The target is a bacterial RNA-binding protein.

Target sequence: MKLWLMKSEPDVFSIQDLARDRTTTWEGVRNYQARNFMRDDMKVGDLVLYYHSNADPSGVAGVARVAKLAYPDPTQFDPKSEYYDEGSPKDDPRWLMVDVEFVEAFDEVVSLDRLKSDKALDGMLVIKKGQRLSVQPVEKKHFARVLKLAGAKTKL

Starting binder sequence: MKFTEKERKDLKEFFEKILKKVEEEGIETNVDLYQLVQEEGDKYSAEFDPFMPYLMEFLRKNLGFDPYAKFSLERLKELFEEFLQ

A model of the two together, with the target as the first chain:
């Protein structure tokens, strides 16, 4: 089982929105590294730290799980979408999405400041200065530490 | 993949810029390299967009997706030269 962190703006789609809907398509990924993680490395059942980006506070808000493996993201073909990619070939789509499902919403967001201040999380990609990857792998030790900080019910 | 002479020249200049930034910024890991390559490539958007998926696949095949794996500058130079063949 691999472990992930995935970023969403809570004003767009929060952990509470995921809890309500139970599952969502993870559309709009336009980074090749993130796409390749979804395409090549994700498996159904992989756990995900659900990260609220561009928020007050930004941080890990809960846990999700990969529910469906990567398949073409239809927004790349929709001219009305902000994610439209005119150059993407229909017979070999550039952009993929996965589905994720709700697991747990934390009582309090584990803030980015809290993550940065915890030495057990040194080397975690989300706290690394200048790292902007929105779908990223998480080491087991880091995932477990975040769950502990959150007082989470989820177990590895 | 075949390149026109202009495309080859533009890609070579792009690769030289990437190599310079890798040295200047102390980029050591695959995850940071792949971020740099895409972000710099996005600055050349319309003309480089057709090549970016092939370049990223080529780098992935040869350096891997272990985010913590380190590459050498020498190896990266060799790969960029190989991509242009």

All structures and outcomes described here are computed predictions, without experimental confirmation.

Versus the starting design, which is the first parent sequence, the p.Pro50Val variant is predicted to bind about equally well. Pro50, in binder helix 3, only grazes target Arg94, and valine finds no lasting contact, so little appears to be at stake. The edit is not kept.

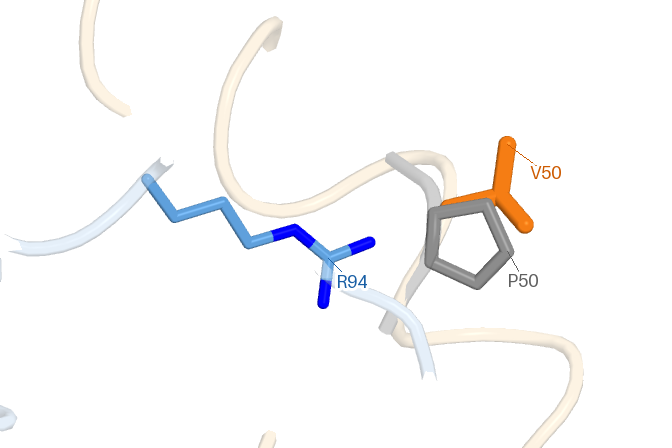
The binder edit p.Pro50Val beside target Arg94, with the old side chain gray, the new one orange and the target blue. The close-ups each come from a single predicted structure, whose polar contacts are dashed; the text goes by what most predictions agree on, which may be fewer bonds.

For p.Glu57Phe, predicted binding is much lower. Glu57 in binder helix 3 forms salt bridges with target Arg35 and Arg39. Phenylalanine has no charge to offer them and makes no steady contact, which probably explains the loss.

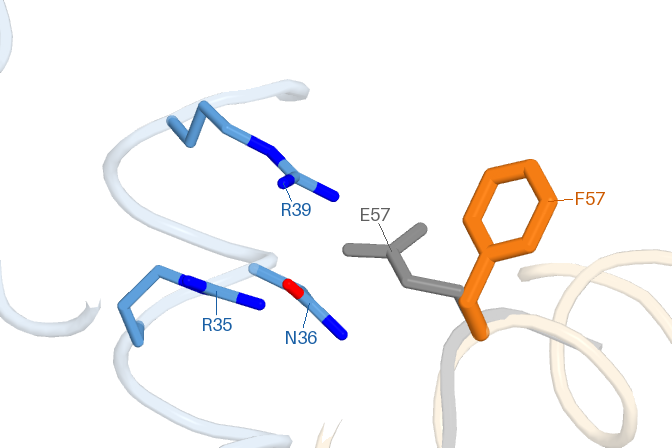
p.Glu57Phe with target Arg35, Asn36 and Arg39.

With p.Asp49Asn in place, modelled binding is stronger than for the parent sequence. Asp49 in binder helix 3 forms a salt bridge with target Arg94 but also lies near the negative target Asp85. The neutral amide hydrogen-bonds to the same arginine, plausibly retaining a partner while removing the repulsion. This variant becomes the parent sequence.

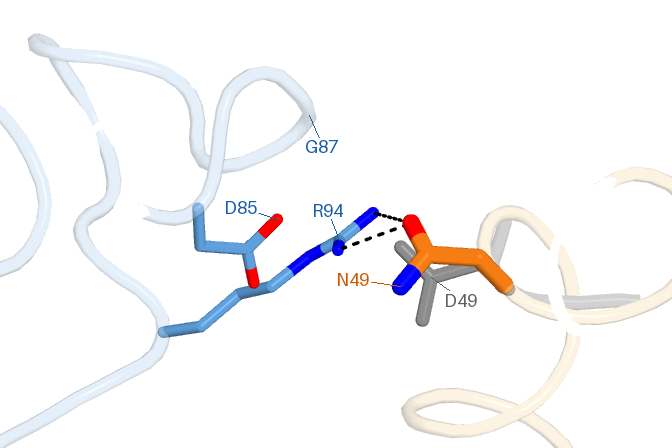
p.Asp49Asn with target Asp85, Gly87 and Arg94.

Following p.Val31Leu, the complex is predicted to be far less stable. Val31 in binder helix 2 rests against target Leu125 and hydrogen-bonds through its backbone to target Gln33. Leucine touches more of the target, including Phe37, Gln131 and Leu133, but loses that bond. In this parent sequence, the extra bulk may displace the backbone.

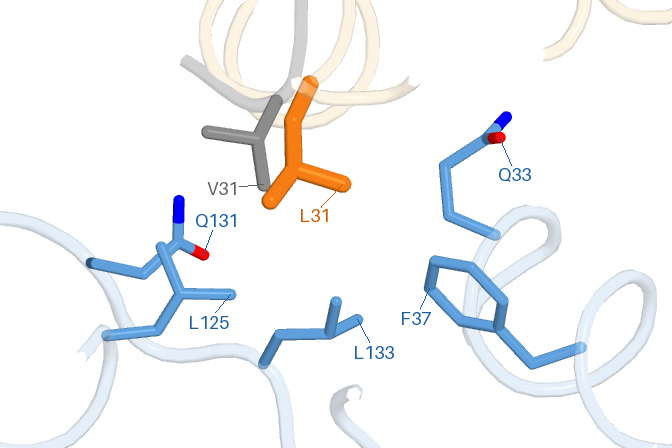
p.Val31Leu among target Gln33, Phe37, Leu125, Gln131 and Leu133.

Versus the parent sequence, p.Phe65His is expected to give an equally good binder. Phe65, in a binder loop, has no steady hold on the target here, and histidine only brushes target Phe37. Neither ring appears to contribute much, and phenylalanine stays.

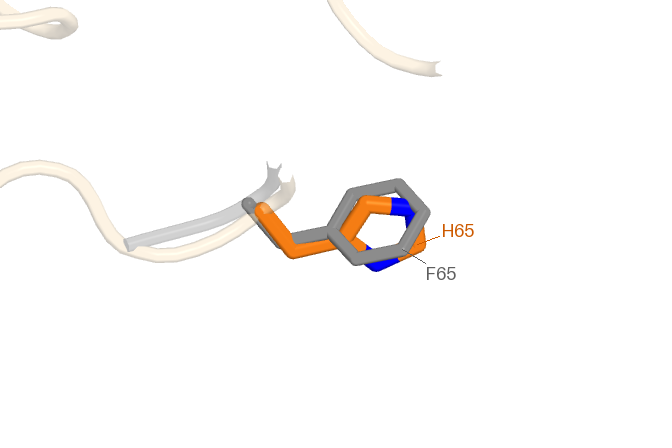
p.Phe65His, with no target residue near enough to be drawn.

For p.Pro53Tyr + p.Tyr68Lys, computed binding is much lower. In the parent sequence, Pro53 of helix 3 lies against target Tyr32, and loop residue Tyr68 against target Leu125. The variant cannot be placed reliably on the target, so its contacts are unknown and neither edit can be singled out.

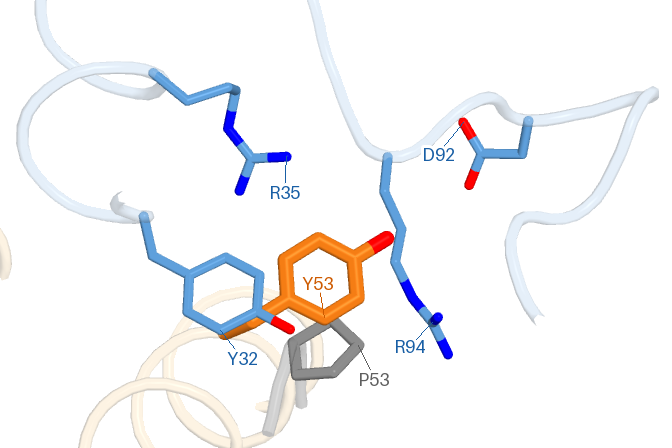
p.Pro53Tyr with target Tyr32, Arg35, Asp92 and Arg94.

With p.Gln35Asp + p.Pro50Arg in place, predicted binding is weaker. Gln35 in binder helix 2 hydrogen-bonds to the backbone of target Gly130 and Arg132, whereas the shorter aspartate bonds to target Gln33 instead. Binder Arg50 hardly reaches target Arg94, and binder Asn49 loses its bond to that residue. The missing backbone bonds are a plausible cause, although the edits are not tested separately.

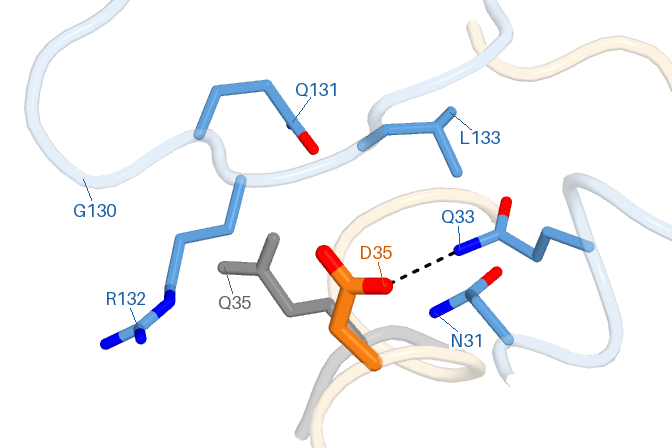
p.Gln35Asp with target Gln33, Gly130, Gln131 and Arg132.

Following p.Glu57Gln, the modelled complex is far less stable. Glutamine replaces the salt bridges to target Arg35 and Arg39 with a hydrogen bond to the latter, and binder Asn49 releases target Arg94. Because glutamine is nearly the same size as glutamate, the result suggests that this position needs the negative charge itself.

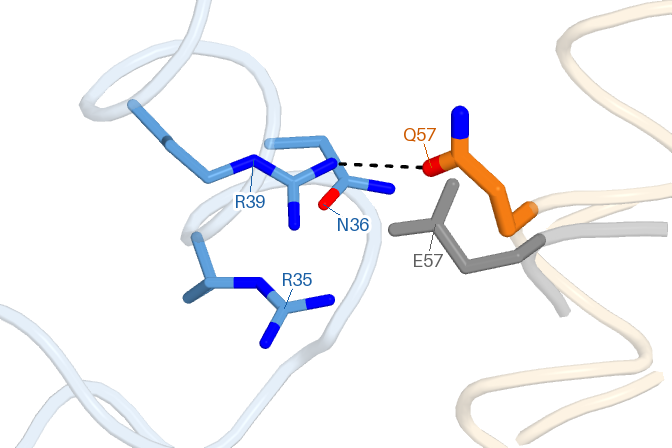
p.Glu57Gln with target Arg35, Asn36 and Arg39.

Versus the parent sequence, the p.Tyr34Ser variant is predicted to be the weaker binder. Tyr34 in binder helix 2 leans on target Gln33. Serine still touches that residue and even hydrogen-bonds to it, but the backbone bond from binder Val31 disappears. The new bond may not make up for losing both the old one and the broad aromatic surface.

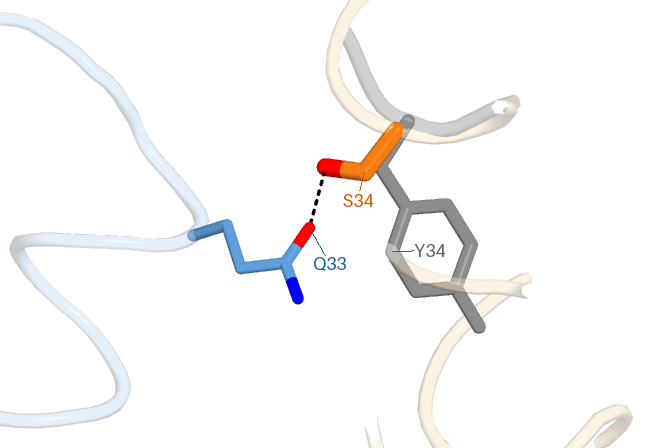
p.Tyr34Ser beside target Gln33.

For p.Thr29Glu + p.Arg60Ile, computed binding is steady. Glu29, in a binder loop, gains a salt bridge with target Lys128, while Ile60 in binder helix 3 gives up the arginine's bridge to target Asp40. Binder Phe65 settles against the target, but binder Val31 loses its contacts. Gains and losses may cancel, and neither edit is kept.

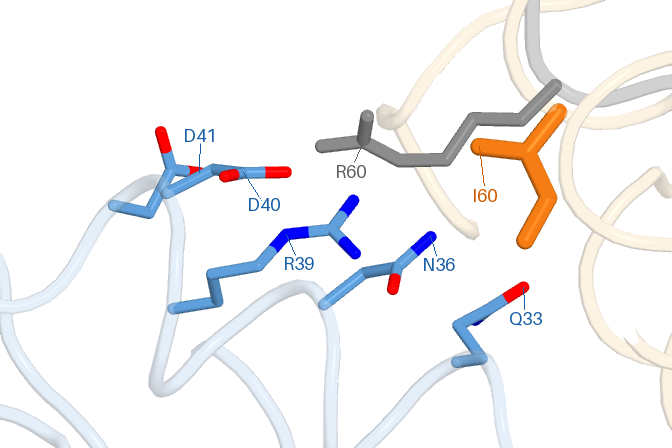
p.Arg60Ile with target Gln33, Asn36, Arg39 and Asp40.

With p.Val31Ala + p.Arg60Trp in place, predicted binding is stronger. Binder Ala31 keeps the backbone bond to target Gln33 but leaves target Leu125, which binder Pro67 now touches. Binder Trp60 lies against target Asn36 and Phe37 and hydrogen-bonds to target Asp40, without arginine's positive charge near target Arg39. Binder Tyr68 also gains a bond to the backbone of target Gly123. Better packing and less repulsion may both help, but the credit belongs to the pair, which enters the parent sequence.

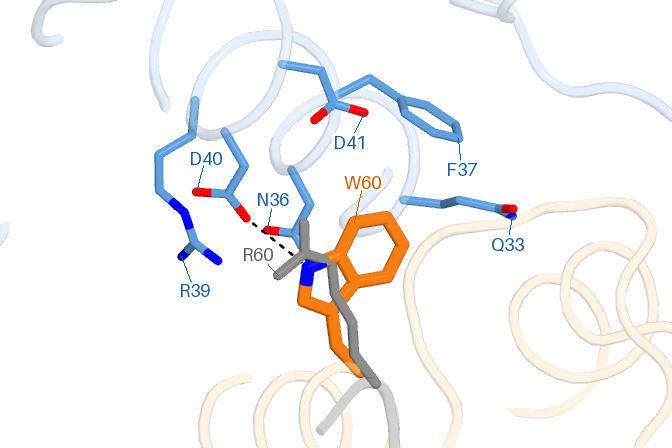
p.Arg60Trp with target Asn36, Phe37, Arg39 and Asp40.

Following p.Gln38Leu, the complex is expected to be far less stable. Gln38 in binder helix 2 hydrogen-bonds to target Asn31 and to the backbone of target Arg30 and Tyr32. A leucine side chain cannot form such bonds, a likely reason for the loss, although the variant's position on the target is too uncertain to inspect.

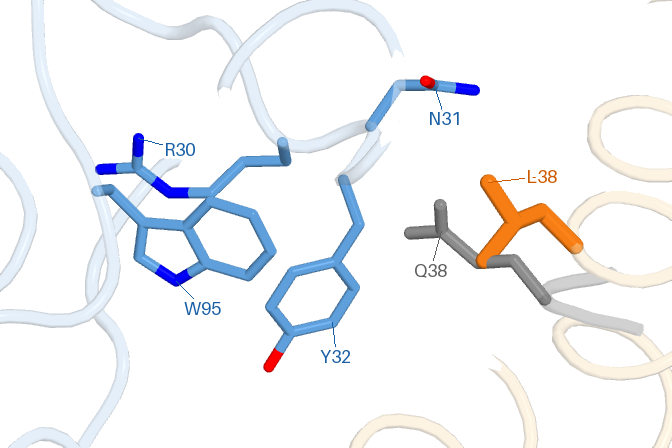
p.Gln38Leu with target Arg30, Asn31, Tyr32 and Trp95.

Versus the parent sequence, p.Gln35Phe gives the weaker predicted binder. Phenylalanine still lies against target Arg132 but loses the hydrogen bonds to the target backbone, and binder Met52 slips off target Tyr32. Together with the aspartate variant, this suggests that the position needs both reach and a polar tip.

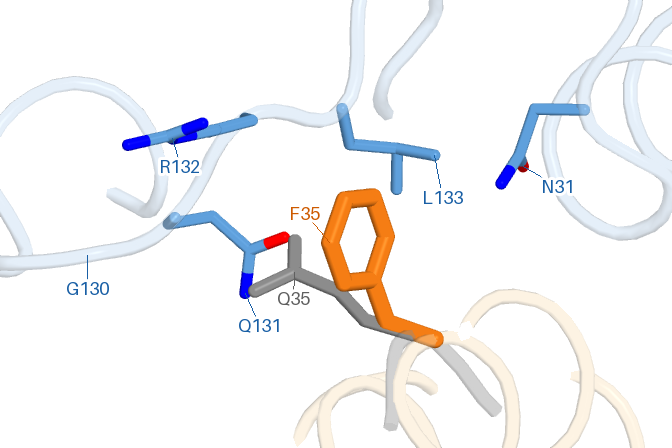
p.Gln35Phe with target Gly130, Gln131 and Arg132.

For p.Gln38Asn, modelled binding is much lower. Asparagine still touches target Asn31 and bonds to the backbone of target Tyr32, but the hydrogen bonds to target Arg30 and Asn31 are gone. The same amide, held one methylene closer to the helix, apparently cannot reach all its partners.

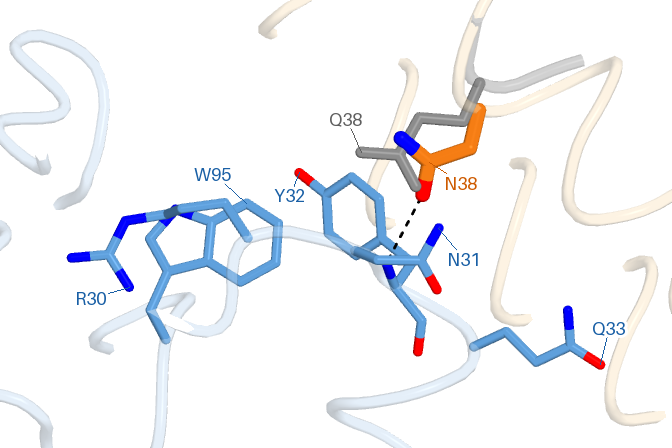
p.Gln38Asn with target Arg30, Asn31 and Tyr32.

With p.Phe65His placed in the current parent sequence, predicted binding is stronger. Phenylalanine only skims the target, whereas histidine nestles against target Asp40 and Asp41 and hydrogen-bonds to the latter, as suits a polar ring beside acidic residues. The same edit is neutral in the earlier background, so binder Ala31 and Trp60 may have changed how this loop meets the target. The edit is carried forward.

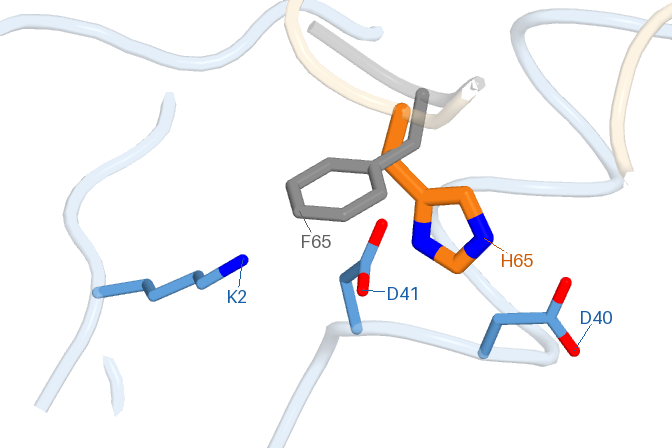
p.Phe65His with target Lys2, Asp40 and Asp41.

Following p.Asn49Gln + p.Glu57Trp, the computed complex is less stable. Binder residue 49 makes only glancing contacts before and after. Tryptophan forfeits the salt bridges to target Arg35 and Arg39, and binder Pro53 and His65 lose some packing. The result fits the other replacements of binder Glu57, though a contribution from Gln49 cannot be excluded.

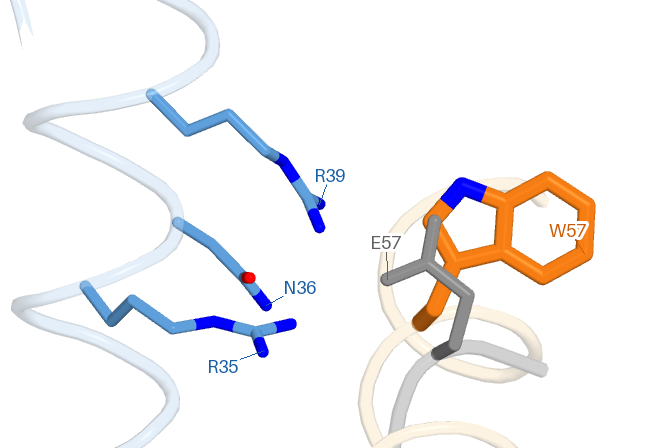
p.Glu57Trp with target Arg35, Asn36 and Arg39.

Versus the parent sequence, the p.Ala31Leu variant is predicted to bind about as well. Leucine adds contact with target Leu125 and Gln131, and this time the backbone bond to target Gln33 survives. That may be why it is tolerated here despite its earlier cost. The added packing brings no clear gain, so alanine stays.

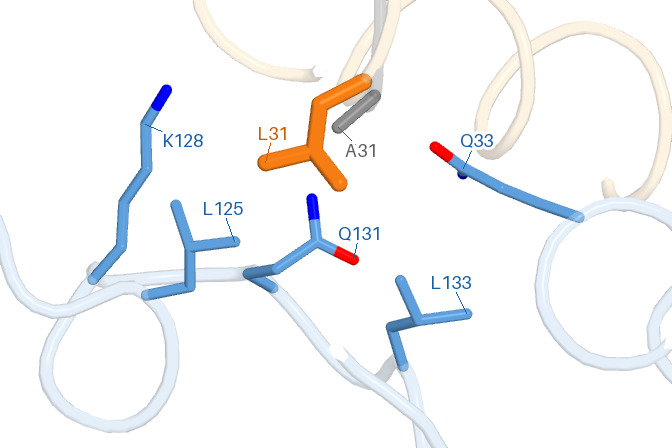
p.Ala31Leu with target Gln33, Leu125 and Gln131.

For p.Ala31Thr + p.Met52Arg, predicted binding is lower. Threonine keeps the backbone bond to target Gln33 and adds a side-chain bond, while arginine in binder helix 3 rests on target Tyr32 as methionine does. These direct contacts do not explain the decline. Binder Gln38 and Pro67 lose packing against target Tyr32 and Phe37, respectively, but this cannot be traced to either edit alone.

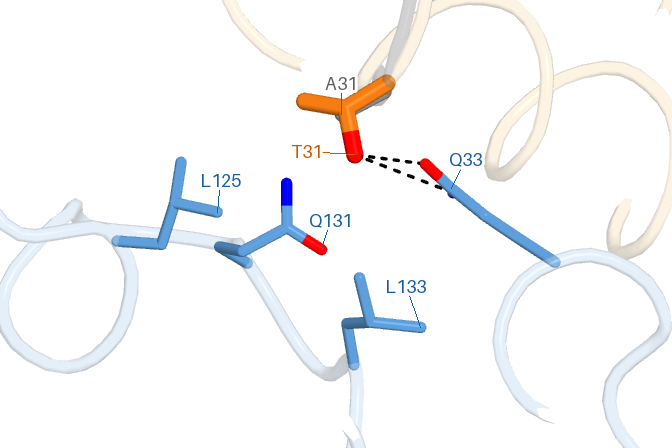
p.Ala31Thr with target Gln33, Leu125, Gln131 and Leu133.

The best design overall carries p.Val31Ala + p.Asp49Asn + p.Arg60Trp + p.Phe65His. It is predicted to bind far better than the starting design, and its interface is modelled with confidence.

Final binder sequence: MKFTEKERKDLKEFFEKILKKVEEEGIETNADLYQLVQEEGDKYSAEFNPFMPYLMEFLWKNLGHDPYAKFSLERLKELFEEFLQ

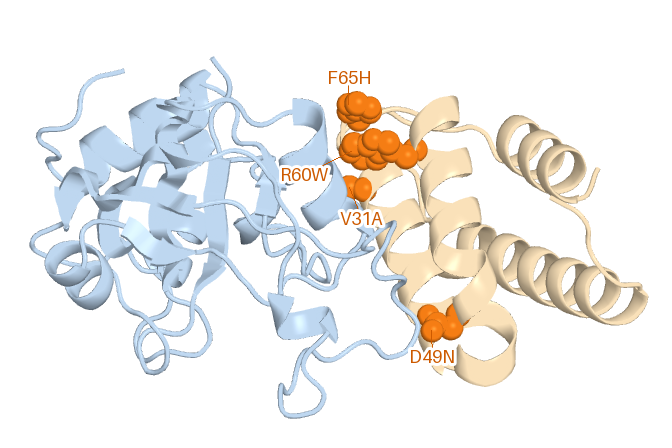
The whole final complex, with the target pale blue, the binder pale orange and the side chains that differ from the start as orange spheres.

Against this target, the predictions favor a binder whose helix 2 presents polar groups at well-matched distances. Gln35 and especially Gln38 supply long amides that reach the target backbone. Binder position 31 accepts alanine, or leucine where the backbone bond to target Gln33 survives, and position 34 fares better with tyrosine than serine. Binder Asp32 and Glu39 pair with target Lys128 and Arg132, although no variant tests them.

On binder helix 3, the predictions favor glutamate at 57 facing target Arg35 and Arg39, and neutral asparagine at 49 near target Asp85. The binder's nonpolar Met52, Pro53 and Met56 cover target Tyr32. Tryptophan at binder position 60 is favored together with Ala31, and in that setting so is histidine at 65, beside target Asp40 and Asp41. Binder Pro67 and Tyr68 complete the interface around target Leu125.

The changes to avoid are removing the charge at binder position 57, shortening either key glutamine or making it nonpolar, and adding side-chain contacts at the expense of the backbone bond from position 31.